# Side-chain changes in a minibinder against a plant NADH dehydrogenase subunit

The target is NADH dehydrogenase [ubiquinone] 1 alpha subcomplex subunit 8-B, from Embryophyta.

Target sequence: MSSAVDATGNPIPTSAVLTASAKHIGMRCMPENVAFLKCKKNDPNPEKCLDKGRDVTRCVLGLLKDLHQKCQKEMDDYVGCMYYYTNEFDLCRKEQEAFEKVCPLK

Starting minibinder sequence: NFDFSGFKEEIKELAKEFAKEIAEEVGFEDEDDFDELDFSEEELKLAAAMVSAILTMMDIGKSKKEVKAMLKALKKLR

A model of the two together, with the target as the first chain:
């Protein structure tokens, strides 16, 4: 069984957690992503953009915590389904719909 | 809501190029498949999700195998 949090309640950004939360991440962390991509476009040396990448990670981890606090059951159900079926979206649509109803993308 | 209409196509291409670079680094066999990603009506949200997930896993020290598995899943995000 997989969960979005560890034993102390902190988000675990596994592939199942990140893919289940991907739409929310894309909506709410877009400014951080754009800043990173613009930095990378202007300077292909990834070391020059490390602070922008850290900003993305901070946004992602904060969002995962917020989602779990607001939609714990639905998030854990969707993450568990994605973990069990190895991130197959088509096999977890009911869990996805339940999660997105309680934690809307807007 | 963030308004990114002026960056839409540029950001999509930058996200594809970033995903392709990381796929090559971690040994993803079908890295050219990222050139075929369709970023339709949700395209910037999906591109941002892909970049954010990759960066987060790399920043927290996940293995190349774990990043590779995530890239495979994100190609199918809907």
């Amino acid at each position: 069984m997989s969960s979005a949090v560890d034993a102390t309640g902190n988000p675990i950004p596994t592939s199942a957690v990140l893919t289940a939360s991907a739409k929310h991440i894309g909506m709410r962390c877009m400014p951080e992503n754009v800043a990173f991509l613009k930095c990378k476009k202007n300077d292909p040396n990834p070391e020059k953009c490390l602070d922008k990448g850290r900003d993305v990670t901070r946004c992602v981890l904060g969002l995962l915590k917020d989602l779990h606090q607001k939609c714990q059951k639905e998030m854990d159900d969707y993450v568990g389904c994605m973990y069990y079926y190895t991130n197959e979206f088509d096999l977890c649509r009911k869990e996805q719909e339940a999660f997105e109803k309680v934690c809307p993308l807007k | 809501n963030f308004d990114f209409s002026g960056f839409k196509e540029e950001i999509k291409e930058l996200a594809k190029e970033f995903a392709k670079e990381i796929a090559e680094e971690v040994g993803f066999e079908d890295e050219d498949d990222f050139d075929e990603l369709d970023f339709s009506e949700e395209e910037l949200k999906l591109a941002a999700a892909m970049v954010s997930a990759i960066l987060t896993m790399m920043d927290i020290g996940k293995s190349k195998k774990e990043v590779k598995a995530m890239l495979k899943a994100l190609k199918k995000l809907r």

All structures and effects on binding described here are computed predictions rather than measurements.

## F7E

The first variant tries F7E, and predicted binding to the target rises. Binder position 7 lies in the loop before helix 1, where phenylalanine rests against target K38. Glutamate forms a salt bridge with the same lysine. The likely advantage is that a carboxylate complements the charged tip of lysine better than an aromatic ring does. This variant replaces the start as the running best.

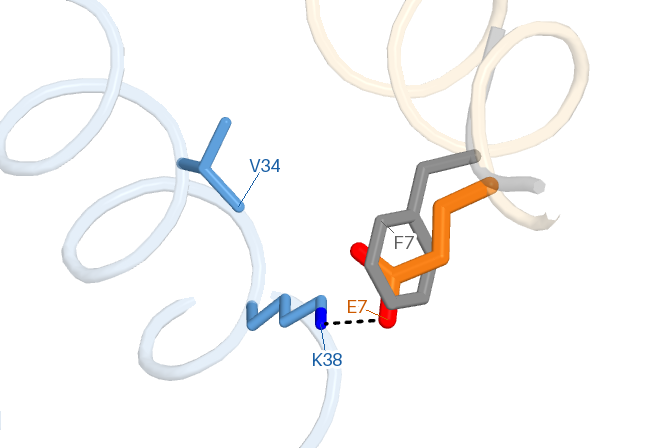
F7E beside target V34 and K38, with the old side chain in gray, the new one in orange and target residues in blue. Dashes in these pictures mark polar contacts in a single prediction; some don't hold up in repeat predictions, and the text doesn't count them.

## E7K

Introduce E7K, and the result is a decline in predicted binding. The salt bridge to target K38 disappears, and the new lysine finds no lasting partner on the target. Both glutamate and lysine are flexible and polar, so the comparison points to the sign of the charge as the important feature. The binder keeps E7.

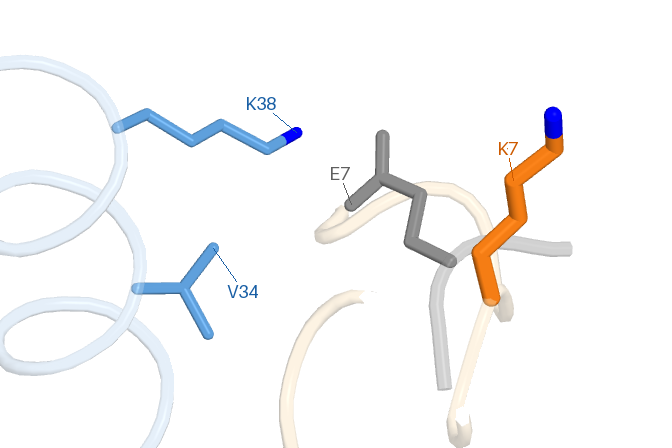
E7K with target V34 and K38.

## T56D

The modelled affinity of the T56D variant comes out about even with the running best. In binder helix 3, threonine lies against target P13, T57 and V60, whereas aspartate makes a hydrogen bond to target T57. The binder also shifts, gaining a salt bridge from its E17 to target K41 and losing one from its E21 to target K40. These exchanges may roughly cancel, and the change is not kept.

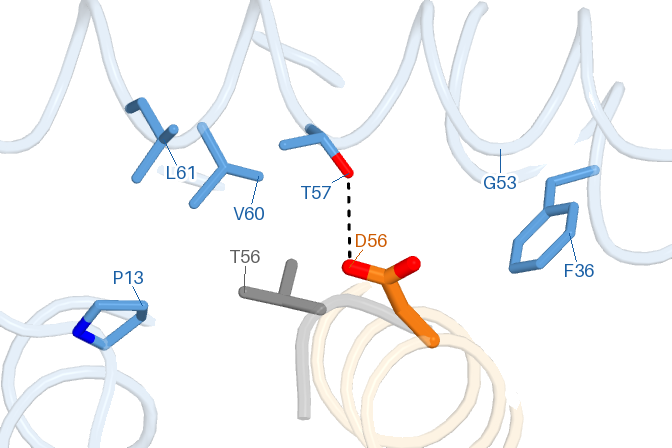
T56D among target P13, F36, G53, T57, V60 and L61.

## A49G

The A49G change seems to help predicted binding. The alanine methyl group, in helix 3, presses on target A22, while glycine only grazes target A22, I25 and G26. Its neighbours rearrange: binder L46 reaches target A22 and F89, and binder M50 also meets F89, although some packing on target N33 and L37 is lost.

Glycine usually costs helix stability, but it also lets helices approach closely, and the extra room plausibly outweighs that cost here. The running best now carries F7E and A49G.

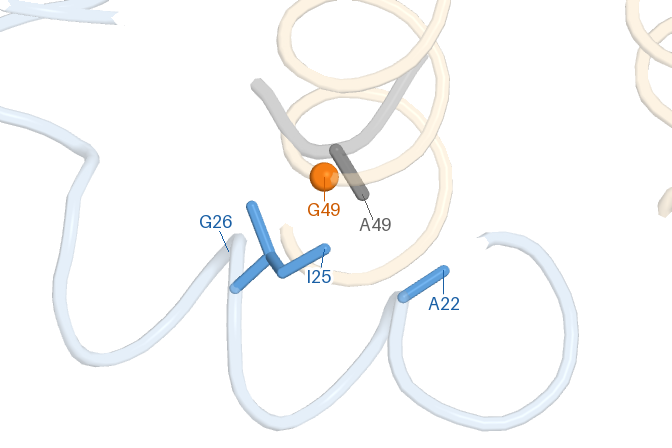
A49G opposite target A22, I25 and G26.

## G61V

With the running best as the baseline, G61V lowers predicted affinity. The glycine, in the loop after helix 3, has no persistent target contact, and valine merely brushes target P13. Elsewhere, binder M50 moves from target F89 to T19 and A22, and binder T56 loses target T57. The effect may be indirect, since valine restricts the backbone more than glycine, but the local contacts do not establish a cause. The variant is set aside.

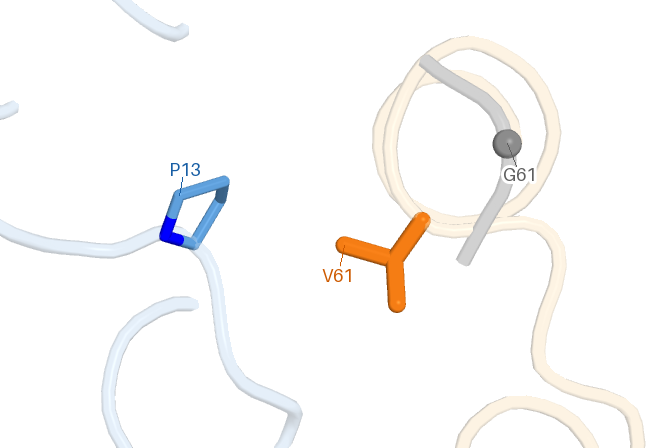
G61V near target P13.

## M57T and M70Y

When M57T and M70Y are tried together, modelled binding drops sharply. The two methionines, in helices 3 and 4, both cover target S15 and L18. Threonine at 57 scarcely reaches L18, while tyrosine at 70 retains both partners. Replacing two pliable side chains with a short branched one and a rigid ring may spoil their shared fit, though neither change can be blamed alone. Both methionines stay.

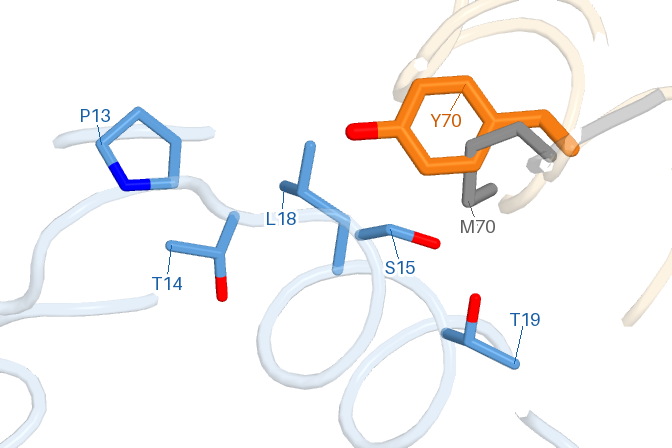
M70Y with target P13, T14, S15, L18 and T19.

## K62L and M70N

Introducing K62L with M70N brings a large decline in predicted binding. Binder loop position 62 remains at the fringe of the interface, near target P13, with either side chain. At 70, asparagine exchanges the packing on target S15 and L18 for a hydrogen bond to target T19. A polar contact may be poor compensation for uncovering a leucine, although K62L could also contribute. Neither change is kept.

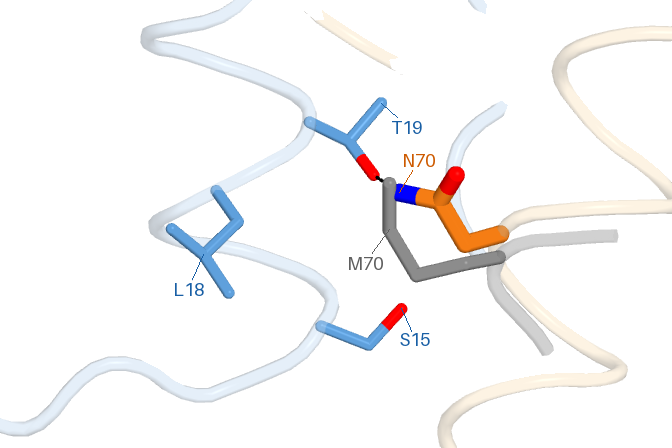
M70N with target S15, L18 and T19.

## M57F

Set against the running best, the M57F variant comes out far behind in computed affinity. Methionine touches target S15 and L18, but phenylalanine keeps only L18. Binder M50 also leaves target F89 for T19 and A22. Both side chains at 57 are hydrophobic, which suggests that the difficulty in this arrangement is the shape of the ring. The binder retains M57.

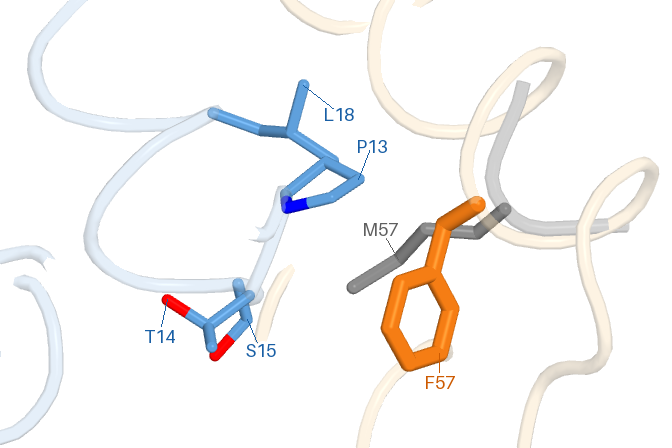
M57F beside target P13, T14, S15 and L18.

## G49A and G61V

The combination of G49A and G61V seems to hurt predicted binding considerably. The restored alanine again meets target A22, and valine only skims target P13. Binder L46 loses target A22 and F89, and binder M50 loses F89. These are the contacts that appeared with A49G, supporting the idea that a methyl group at 49 holds its neighbours away, though valine may share in the loss. The running best is unchanged.

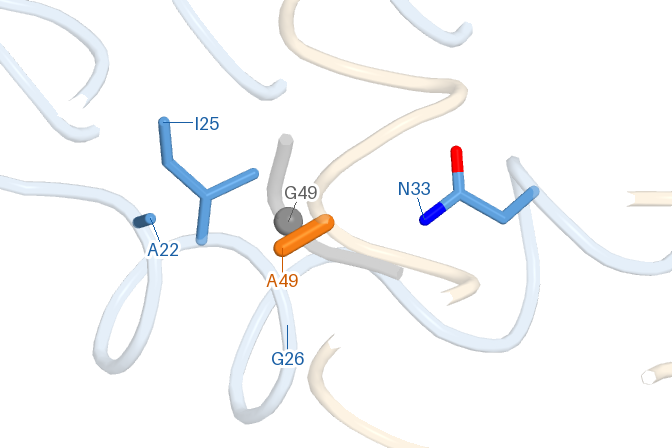
G49A with target A22, I25, G26 and N33.

## E7K and D59L

Relative to the running best, E7K with D59L lowers expected affinity. Lysine at 7 replaces a salt bridge with a like charge near target K38, which now pairs with binder E10. In the loop after helix 3, leucine at 59 gives up the aspartate's hydrogen bond to target T57 and lies against target G53. Since E7K is unfavourable alone, the contribution of D59L remains uncertain. Both changes are dropped.

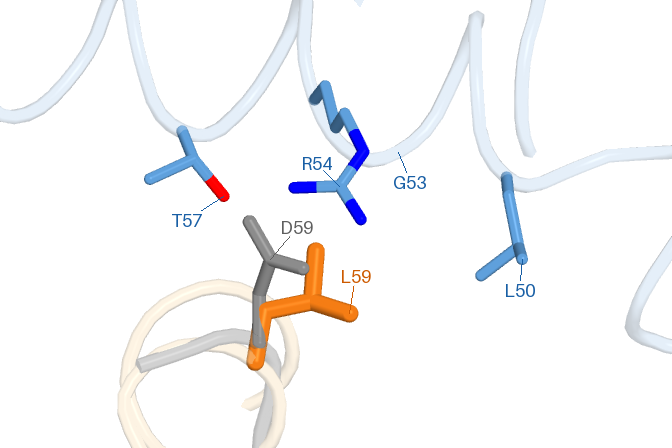
D59L with target L50, G53, R54 and T57.

## L46Q

The next variant tries L46Q, and modelled binding holds about steady. Leucine in helix 3 contacts target A22, K23 and F89, whereas glutamine contacts only K23. Losing this packing at little cost suggests that a hydrophobic side chain is dispensable at 46, and that the benefit of A49G does not depend on the leucine's new contacts alone. This variant does not displace the running best.

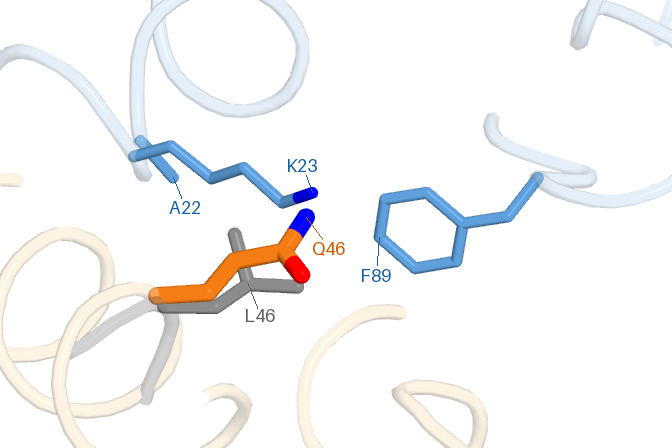
L46Q with target A22, K23 and F89.

## A15V and M57F

Introduce A15V and M57F together, and there is no appreciable shift in predicted binding. Position 15, in helix 1, makes only glancing contact with target L37 before and after. The phenylalanine now lies among target P13, L18, T57, V60 and L61, a broader and largely nonpolar surface. This seating may explain why the pair fares better than M57F alone, but how A15V permits it is unclear. The pair is not carried forward.

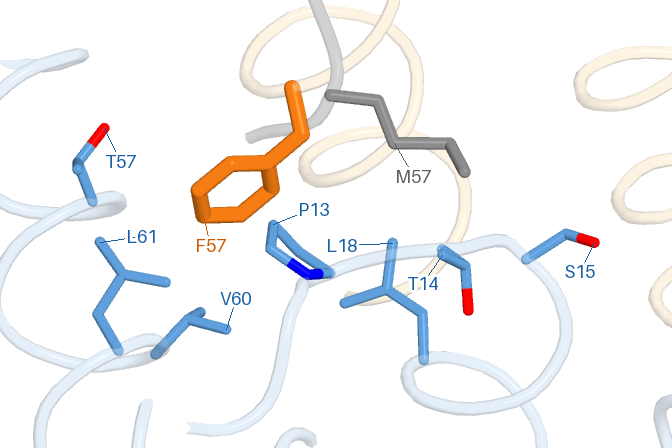
M57F, in the variant with A15V, among target P13, T14, S15, L18, T57, V60 and L61.

## A15P and L55W

The predicted affinity of the variant with A15P and L55W comes out roughly level with the running best. Proline, like alanine, hardly engages target L37. Tryptophan in helix 3 preserves the leucine's packing on target F36 and V56 and adds hydrogen bonds to target T57 and the backbone of target G53.

Meanwhile, binder F18 loses target F36, and the backbone of binder A48 loses its hydrogen bond to target N33. Proline may disturb helix 1 and offset a gain from tryptophan, but the effects are not separated. Neither change is kept.

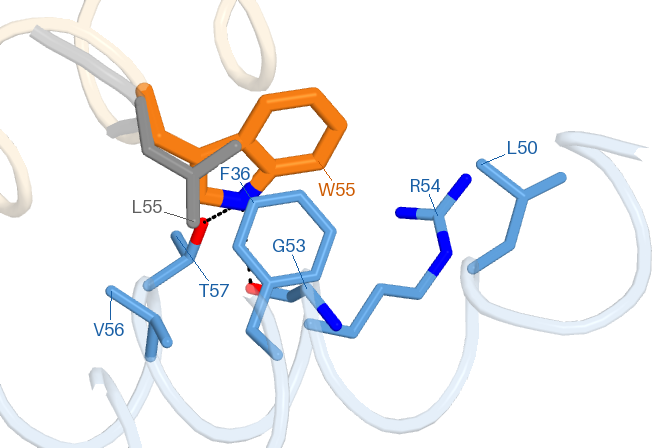
L55W with target F36, L50, G53, R54, V56 and T57.

## M70I

The M70I change seems to do little to computed binding. Isoleucine covers target S15 and L18 just as methionine does, and light adjustments nearby bring binder M57 onto target T14 and binder K62 onto target P13. Position 70 thus appears to accept another aliphatic side chain of similar size. With no clear advantage to isoleucine, methionine stays.

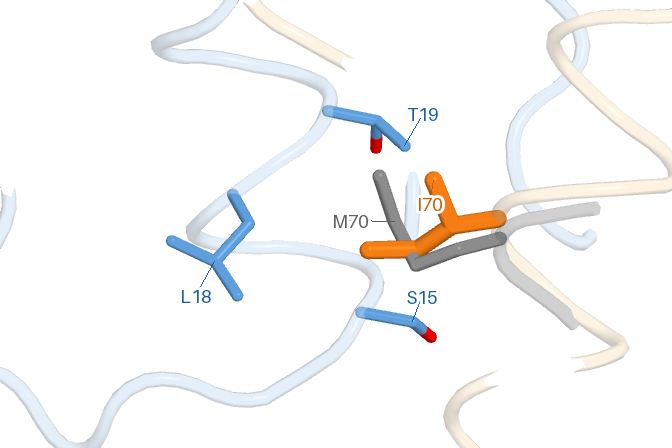
M70I with target S15, L18 and T19.

## L46Q and G61V

With the running best as the baseline, L46Q together with G61V raises predicted affinity. Glutamine keeps the leucine's contacts with target A22 and K23 but not F89, and valine, like glycine, has no stable target partner. The binder as a whole shifts: its F18 trades target F36 for K41, and its K45 moves from target M27 to G26 and M30.

Separately, L46Q is about neutral and G61V is unfavourable, so the gain belongs to the combination and probably arises from the altered placement. Both changes join F7E and A49G in the running best.

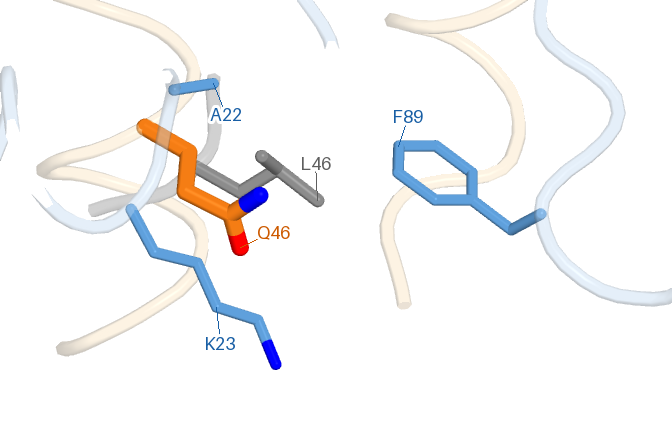
L46Q, in the variant with G61V, beside target A22, K23 and F89.

## L14K and T56S

When L14K and T56S are tried together, predicted binding falls steeply. Lysine in helix 1 retains the leucine's partners, target L37, K38 and K41. Serine likewise retains target F36, G53 and V56, and adds a hydrogen bond to target T57.

The contacts therefore do not readily explain the loss. A positive charge beside two target lysines is a plausible cost, as is removal of the threonine methyl group from a nonpolar patch. The binder keeps L14 and T56.

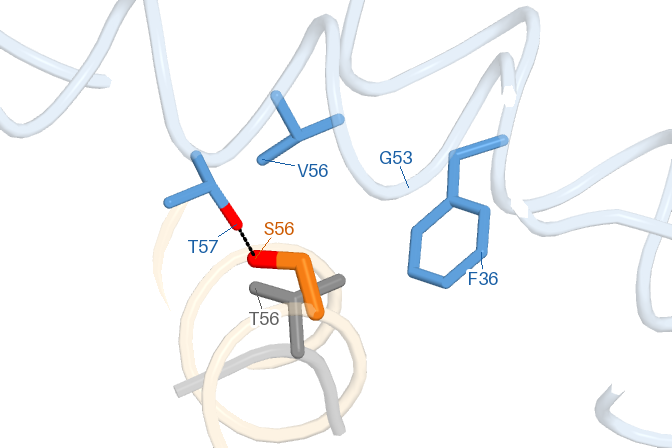
T56S with target F36, G53, V56 and T57.

## M57F in the Q46 and V61 background

Introduce M57F into the present running best, and modelled binding declines. In the shifted binder, methionine lies on target V56, T57 and V60. Phenylalanine leaves V56 and adds target P13, L18 and L61, while binder T56 loses target F36 and G53. The ring reaches more of the target, apparently at the expense of its neighbour's fit. The change is not kept.

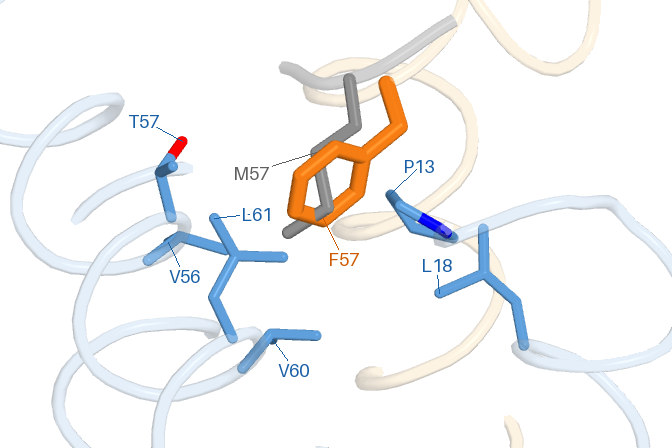
M57F among target P13, L18, V56, T57, V60 and L61.

## K45P and M57F

The computed affinity of the variant with K45P and M57F comes out far behind the running best. At 45, in helix 3, proline touches target M27 in place of G26 and M30. At 57, the contacts move from target V56, T57 and V60 to T14, S15 and L18.

The loss is larger than with M57F alone, suggesting an added cost from proline, which lacks the amide hydrogen used in helical hydrogen bonding. Neither change is carried forward.

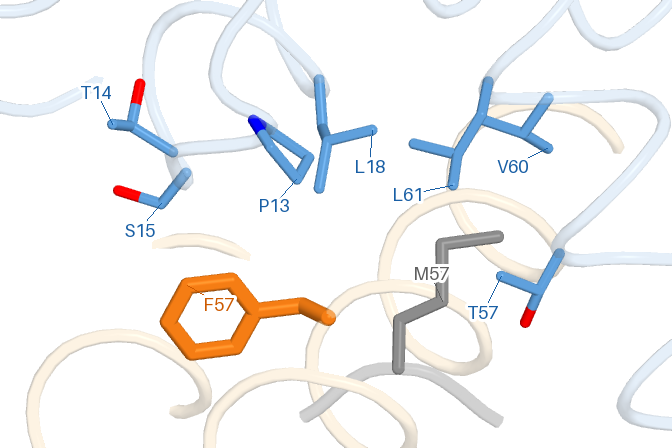
M57F, in the variant with K45P, with target P13, T14, S15, L18, T57, V60 and L61.

## The design with F7E, L46Q, A49G and G61V

The best design overall carries F7E, L46Q, A49G and G61V. Its predicted binding is far better than that of the start, and its interface is modelled with confidence.

Final sequence: NFDFSGEKEEIKELAKEFAKEIAEEVGFEDEDDFDELDFSEEELKQAAGMVSAILTMMDIVKSKKEVKAMLKALKKLR

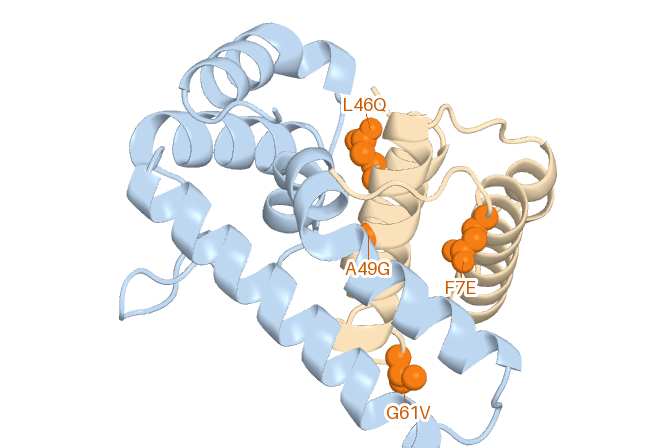
The final complex, with the target in pale blue, the binder in pale orange and the side chains that differ from the start as orange spheres.

## What the target wants from a binder

The predictions favour a largely nonpolar interface bordered by complementary charges. Near the target's lysines, glutamate is preferred at binder position 7, where it pairs with target K38, and binder E17 pairs with target K41. Binder I11, L14 and F18 supply the adjoining hydrophobic contact along target V34, L37 and the lysine side chains.

Helix 3 carries the centre of the interface. The predictions favour glycine over alanine at 49, while binder S52 hydrogen-bonds to the backbone of target N33 and binder L55, T56 and M57 cover the surface around target F36, V56 and V60. Flexible methionine is preferred at 57, where a variant with phenylalanine at best draws level. In helix 4, either methionine or isoleucine at 70 suits target S15 and L18. Glutamine at 46 and valine at 61 are favoured only as a pair.

The predictions argue against lysine at binder position 7 and proline at 45. Less certainly, because the evidence comes from paired changes, they also discourage lysine at 14, serine at 56, threonine at 57, and tyrosine or asparagine at 70.